# Editing a minibinder against a DUF3805 domain-containing protein

The target is a DUF3805 domain-containing protein from a Marinimicrobia bacterium.

Target sequence: MENHLLNDYGWTLKIPWGYEVIVDSSEQQLFWIGREMPFRWLAVHWRDGAIVENYDSAKEFIMGFPLEYFKNIQYSAEYFKLFTTNKFNQRLAWKVNGLWESIDDTQGGPFLAYLFYDGITDKTYYIHAMVFHPGSNKVIHLQQLDLIARSFTVDN

Starting binder sequence: MDKFRERLKELLKVFFEIMDDEDREEILEEFGLDEEDLIEYLAEELEKFFEGHAKLLERVEKALKDGASNLKLAMIISTAIRIIRRRRR

Computed backbone of the complex, before any changes:
Amino acid sequence: MENHLLNDYGWTLKIPWGYEVIVDSSEQQLFWIGREMPFRWLAVHWRDGAIVENYDSAKEFIMGFPLEYFKNIQYSAEYFKLFTTNKFNQRLAWKVNGLWESIDDTQGGPFLAYLFYDGITDKTYYIHAMVFHPGSNKVIHLQQLDLIARSFTVDN
Amino acid sequence: MDKFRERLKELLKVFFEIMDDEDREEILEEFGLDEEDLIEYLAEELEKFFEGHAKLLERVEKALKDGASNLKLAMIISTAIRIIRRRRR
């Protein structure tokens, strides 16, 4: 798995045991993994070049992602905190903390995401992580997904 | 390259301004320099770095020619800064 990502896409993650691949598509530029108990998703999406100009374009890109690629998921506009950080693998990145919700408004939970440019690969990357664990503590599961996201590396 | 180095210093000032105080202090402690001295050091290191990374230099120069925002330019050069930081370890 890690070698396939590096060889074919130029980036990789350290994926723990128990995650399964939901989507692996160069056509969609999407890699999406998940596991159950509780339900946890992590997805990586990439675009060529440095495409994000400012806060508004970052927000537009991010808010559009779940509708385009997950179809039944959206991010809450009310619970959506977007800011820049230098704490993502010593990268300057847009970070989001927020809530996701199903389009039919029957499910929801927390998500976090990173949007950043990598000059070695000349690509913009979006990493999305979310948890569905109704009625229970979700923090530890988000922290585990964040560790997976922070394992992101490129071939140099 | 005098104009390019001065532009790099301006971008580095933006790069440090967008950090919160904790992040800024952490990187200053990492290098053992105050902000002014670190900007001078990193500007010199970036020039050396770009001599060995022509494609990334072309992207920075194209972005400057295209009038890219300071934030976008800071995001592009952050790759080089990250590599410089990791090489020190």

Every structure here is a computed model of the target with a binder, and every outcome is a prediction, not a measurement.

1. R59F+K72I makes predicted binding much weaker than that of the starting design, which remains the incumbent, or best so far. There, binder Arg59 forms a salt bridge with target Asp122, and binder Lys72 with target Glu53. They also hydrogen-bond to the target backbone, at Gly119 and Ala50 respectively. Hydrophobic side chains can do neither job, which may explain why the edited binder has no reliable placement.

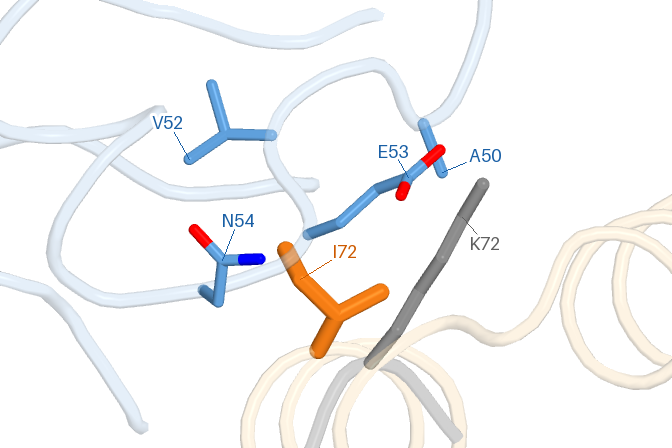
K72I near target Ala50, Val52, Glu53 and Asn54, with the old side chain in gray, the new one in orange and target residues in blue. Throughout, dashed lines are the polar contacts of just the one model drawn; the text goes by what most predictions agree on, which may be fewer bonds.

2. With S69Y, predicted affinity falls sharply. Binder Ser69 sits in the loop before helix 5 and hydrogen-bonds to the backbone of target Glu53. This edit alone leaves the binding arrangement uncertain. Tyrosine also carries a hydroxyl, but on a bulky ring that probably cannot fit so close to the target.

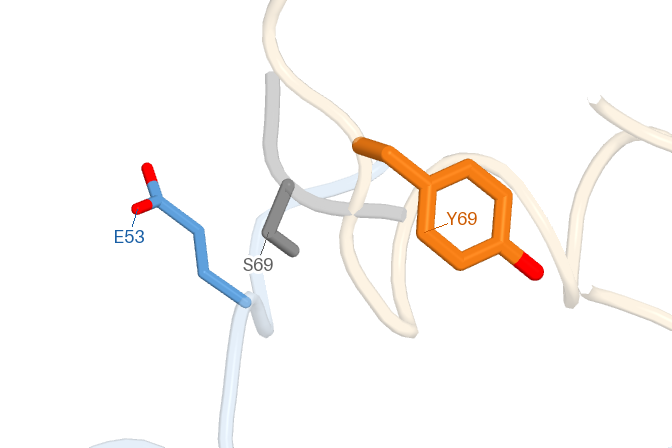
S69Y beside target Glu53.

3. E22R leaves predicted binding about the same, and the incumbent stays. Glu22, in binder helix 2, gives up its salt bridge to target Lys87, and the arginine finds no lasting partner. Binder Glu26 pairs with that lysine instead, which may cushion the charge reversal.

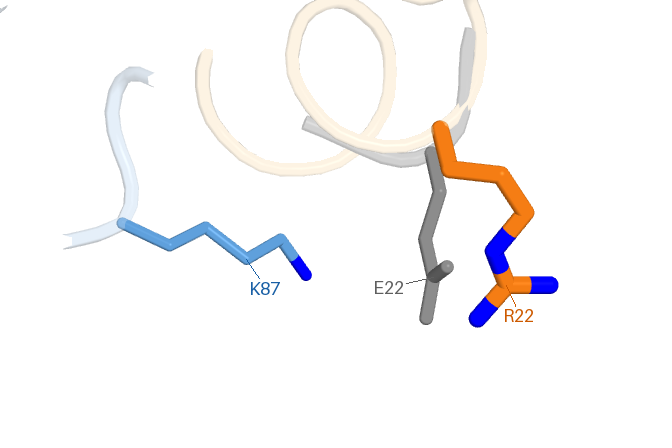
E22R beside target Lys87.

4. L56N+A74M+R86G is predicted to impair binding severely. In the incumbent, Leu56 of binder helix 4 rests against target Gly119, while Ala74 and Arg86 of helix 5 only graze target Leu92 and Gln90. The new complex is too uncertain to show contacts. Methionine could cause crowding and glycine could loosen the helix, but no single edit can be blamed.

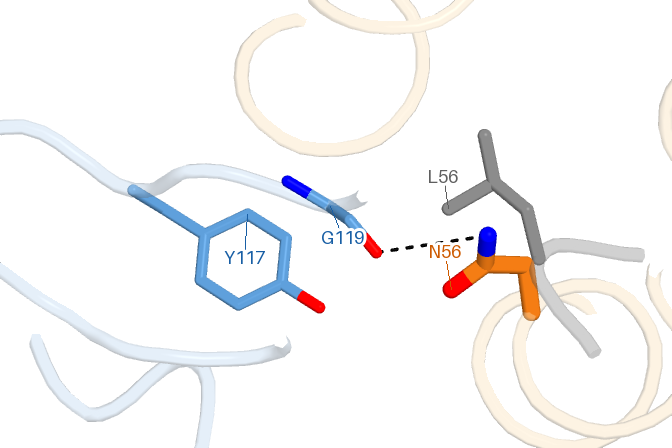
L56N with target Tyr117 and Gly119.

5. E30F+R59Q+I76L is computed to be strongly unfavorable, and no dependable complex emerges. Before the edits, Glu30 of binder helix 2 just brushes target Gln90, and Ile76 of helix 5 lies against target Ala50 and Tyr117. Neutral glutamine cannot reproduce the salt bridge from binder Arg59 to target Asp122. That loss is a suspect shared with design 1, though neither design isolates it.

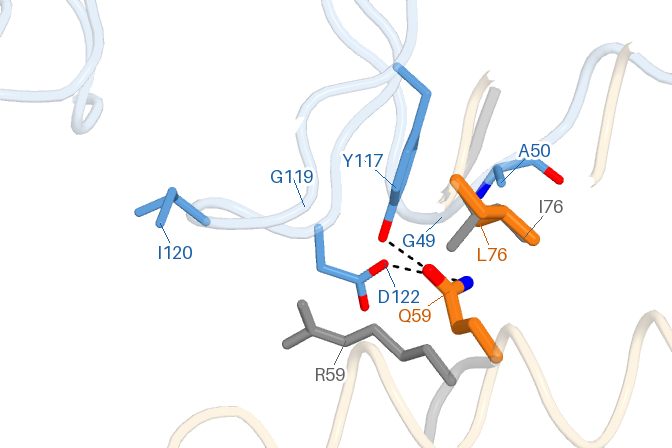
R59Q+I76L with target Ala50, Tyr117, Gly119, Ile120 and Asp122.

6. With M19L+R82T, predicted binding is stronger, and this design becomes the incumbent. In a binder loop, Leu19 settles against target Asn86, which methionine hardly reached. In helix 5, Arg82 was close to target Arg91, another positive charge; Thr82 stays against target Gln90 and hydrogen-bonds to its backbone. Binder Arg86 takes over the bond to the target's Asn89 backbone, and binder Ser78 gains one to the Leu92 backbone. Closer packing and new hydrogen bonds may both help. Relief of repulsion is a less certain explanation, since binder Arg86 now approaches target Arg91.

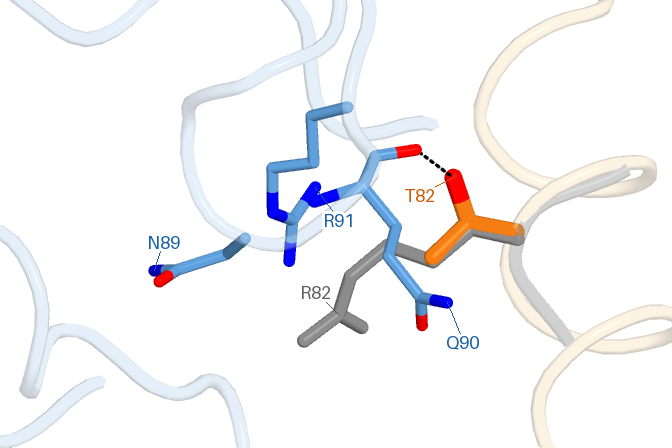
R82T with target Asn89, Gln90 and Arg91.

7. D23H+S78V+R86Y makes predicted affinity fall steeply. In the incumbent, Asp23 of binder helix 2 pairs with target Lys87 and hydrogen-bonds to the backbone of target Asn86. Histidine removes that negative charge, while the other edits replace residues that gained backbone bonds in design 6. Lost polar contacts are a plausible cause, but the binder cannot be placed well enough to tell.

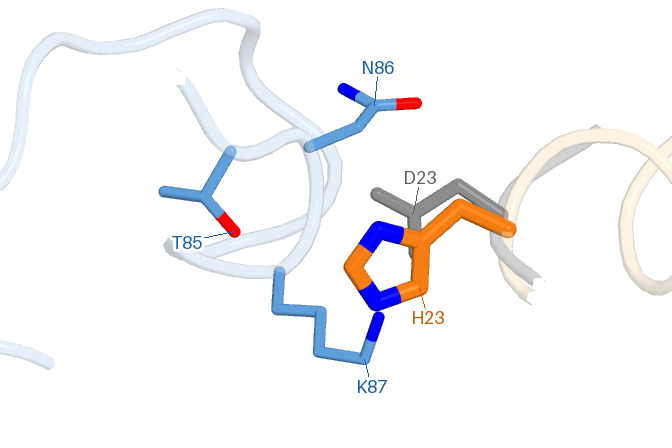
D23H, laid onto the incumbent's pose, with target Thr85, Asn86 and Lys87.

8. M75F is predicted to improve binding and is carried forward. Like methionine, Phe75 in binder helix 5 lies against target Leu92, Ala93 and Trp94, so the gain may come from a rigid aromatic ring fitting this hydrophobic patch better. Other contacts shift too: the backbone of binder Ile18 gains a hydrogen bond to target Thr84, and binder Ser78 trades its bond to target Leu92 for packing.

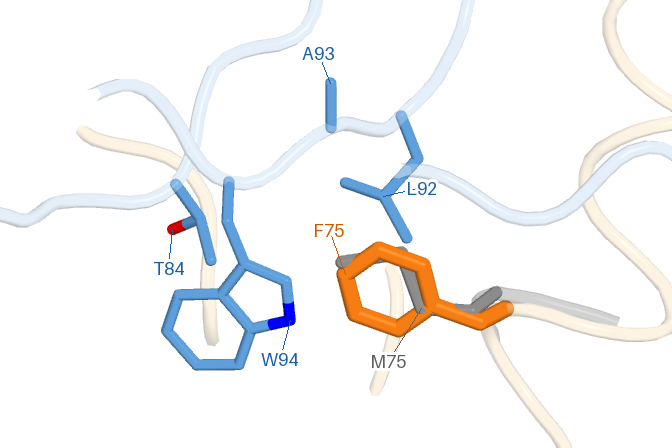
M75F with target Thr84, Leu92, Ala93 and Trp94.

9. For L19R+K72P+I83L, predicted binding is far weaker, with no trustworthy placement. The incumbent's Leu19 touches target Thr85 and Asn86, and its Ile83, in helix 5, touches target Ile120. Proline at binder position 72 removes the salt bridge to target Glu53 and may distort that helix, although the other edits could also contribute.

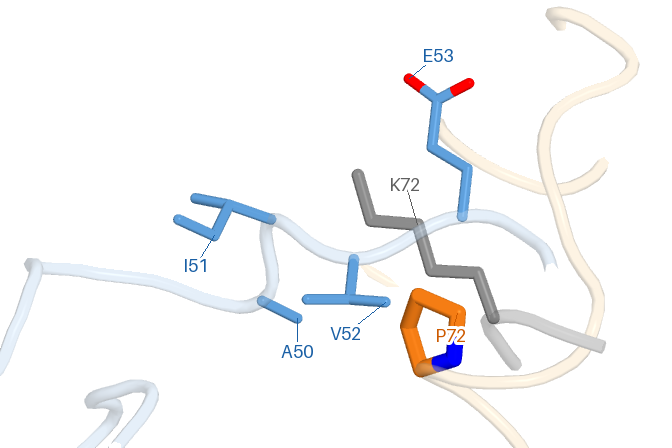
K72P with target Ala50, Ile51, Val52 and Glu53.

10. With L56Q+L71I+I76M, predicted affinity rises, and all three edits enter the incumbent. Binder Gln56 still meets target Gly119. In helix 5, Ile71 keeps contact with target Trp94 but leaves Asn54, and Met76 keeps target Ala50 and Tyr117. The added contacts are indirect: binder Ser69 engages target Glu53 more fully, and binder Phe75 reaches target Thr84. This suggests a subtle reseating of the helix, which cannot be credited to any one edit.

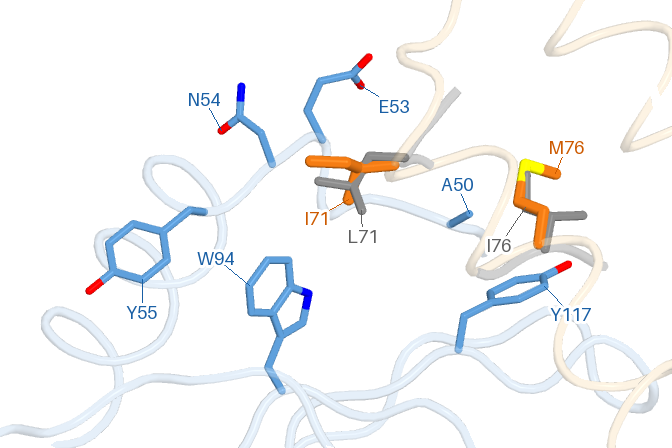
L71I+I76M with target Ala50, Glu53, Asn54, Trp94 and Tyr117.

11. E26D+L28M is computed to be roughly neutral and is not kept. Both positions lie in binder helix 2, and neither holds a persistent target contact before or after. Binder Leu19 picks up contact with target Leu92, without evident benefit.

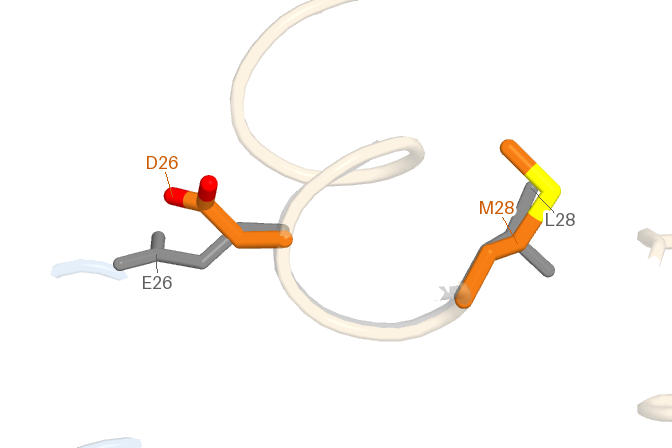
E26D+L28M, with no target residue close enough to draw.

12. E26D+R85H leaves predicted affinity essentially level, so the incumbent stands. Binder Asp26 now forms a salt bridge with target Lys87. His85, in binder helix 5, keeps arginine's packing against target Gln90 and adds a hydrogen bond to it. These gains do not explain the flat result, though polar contacts often only replace interactions with water.

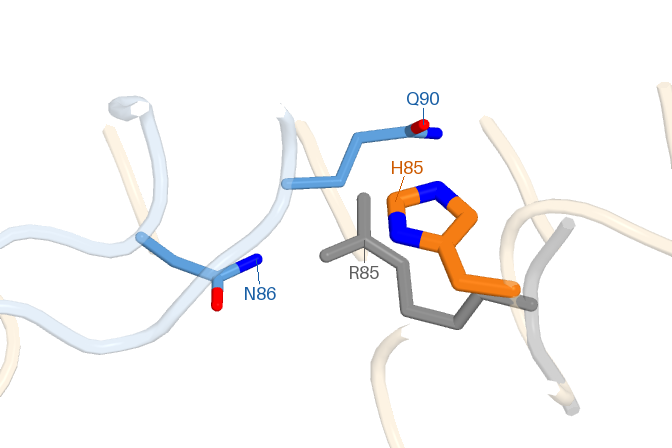
R85H with target Asn86 and Gln90.

13. E26D alone has no appreciable effect on predicted binding and is set aside. Neither acidic side chain holds on to the target, which suggests that the salt bridge in design 12 is marginal.

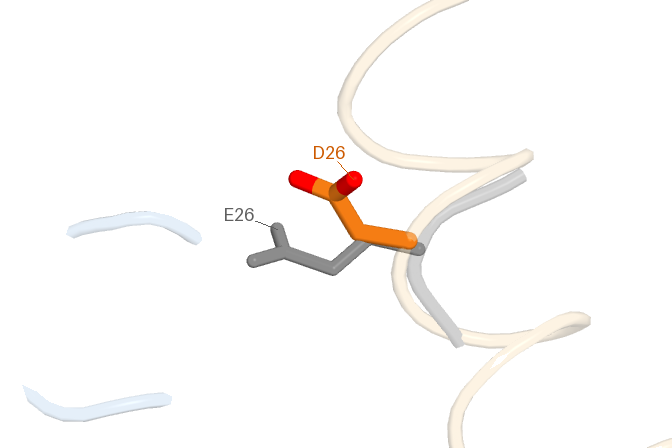
E26D, with no target residue close enough to draw.

14. With E22D, predicted binding is about unchanged, and the incumbent remains. The shorter side chain loses the salt bridge to target Lys87 and only skims that residue. Binder Asp23 still pairs with the lysine, which may make the bridge from position 22 dispensable.

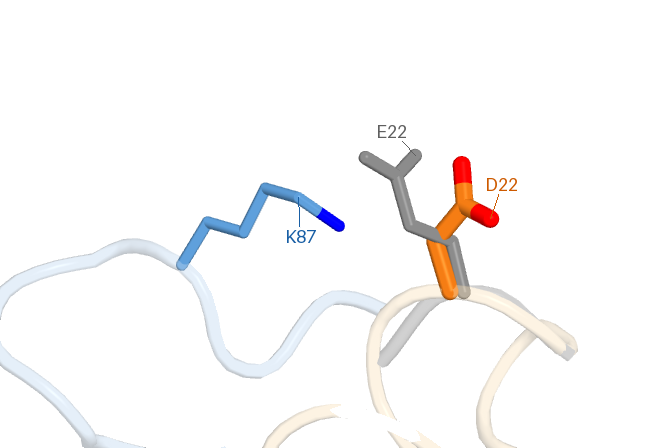
E22D beside target Lys87.

15. E22D+E26D is computed to be about neutral and is not adopted. Both binder aspartates make only glancing contact with target Lys87, while binder Ile27 comes to rest on target Asn86. Side-chain length seems to matter little at the edited positions.

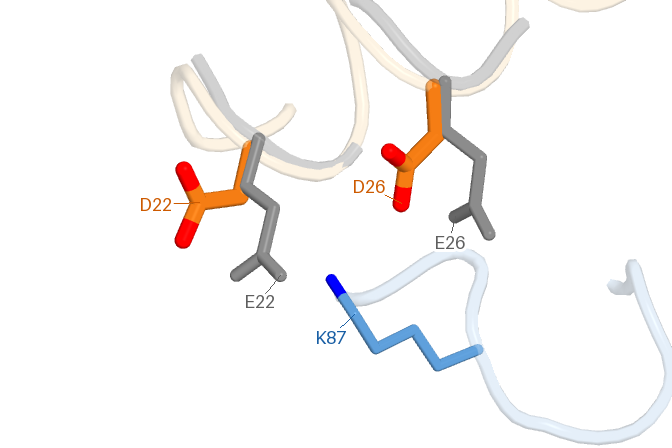
E22D+E26D beside target Lys87.

16. R85H alone leaves predicted affinity about where it was and is not retained. Binder His85 lies against target Gln90, without the hydrogen bond of design 12. Among other shifts, binder Glu26 pairs with target Lys87 while binder Ile83 leaves target Ile120, so gains and losses may cancel.

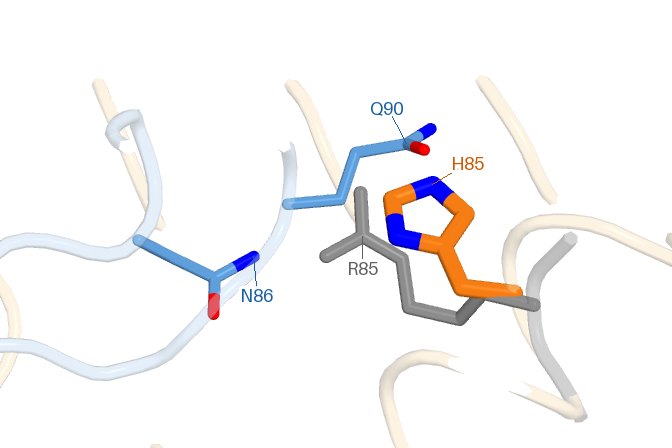
R85H with target Asn86 and Gln90.

17. S69G+F75L is predicted to impair binding, and the incumbent holds. Binder Gly69 loses serine's hydrogen bonds and packing with target Glu53. Binder Leu75 keeps target Leu92 and gains Val52, but loses Thr84, Ala93 and Trp94; binder Ile71 also parts from that tryptophan. Either the loosened loop or the poorer coverage of the hydrophobic patch could be responsible.

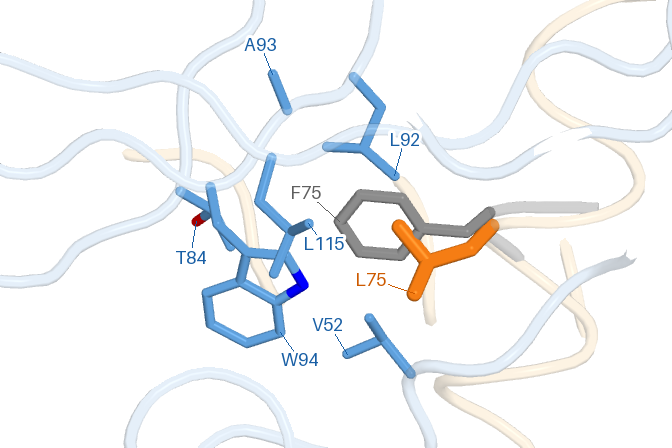
F75L with target Val52, Thr84, Leu92, Ala93, Trp94 and Leu115.

The best overall is design 10, which carries M19L+L56Q+L71I+M75F+I76M+R82T. Its interface is modeled with confidence, and its predicted binding is much stronger than that of the starting design.

Final binder sequence: MDKFRERLKELLKVFFEILDDEDREEILEEFGLDEEDLIEYLAEELEKFFEGHAKQLERVEKALKDGASNIKLAFMISTAITIIRRRRR

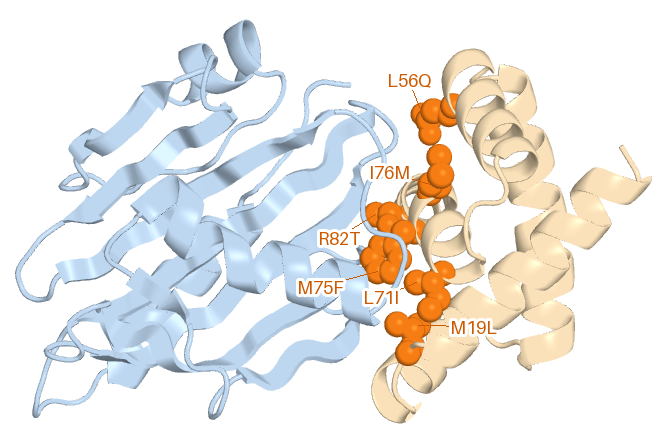
The whole final complex, with the target in pale blue, the binder in pale orange and side chains that differ from the start as orange spheres.

The predictions favor a binder whose helix 5 covers the target's strands with hydrophobic side chains. The clearest preference is for phenylalanine at binder position 75, against target Leu92, Ala93 and Trp94. Binder Ile71, Met76 and Ile83 extend that face, with Leu19 packing from a loop and Thr82 bonding to the target backbone, though these were tested only in combinations.

Around this core, the models favor a small hydrogen-bonding serine at binder position 69, positive side chains at 59 and 72 for target Asp122 and Glu53, and an acid at 23 for target Lys87. The evidence for these charges also comes from combined edits. Binder positions 22, 26, 28 and 85 tolerate the replacements tried, without predicted gain. The predictions argue against a bulky ring at position 69 and, more tentatively, against removing the salt bridges at 23, 59 and 72, putting proline or glycine in helix 5, or uncovering target Trp94.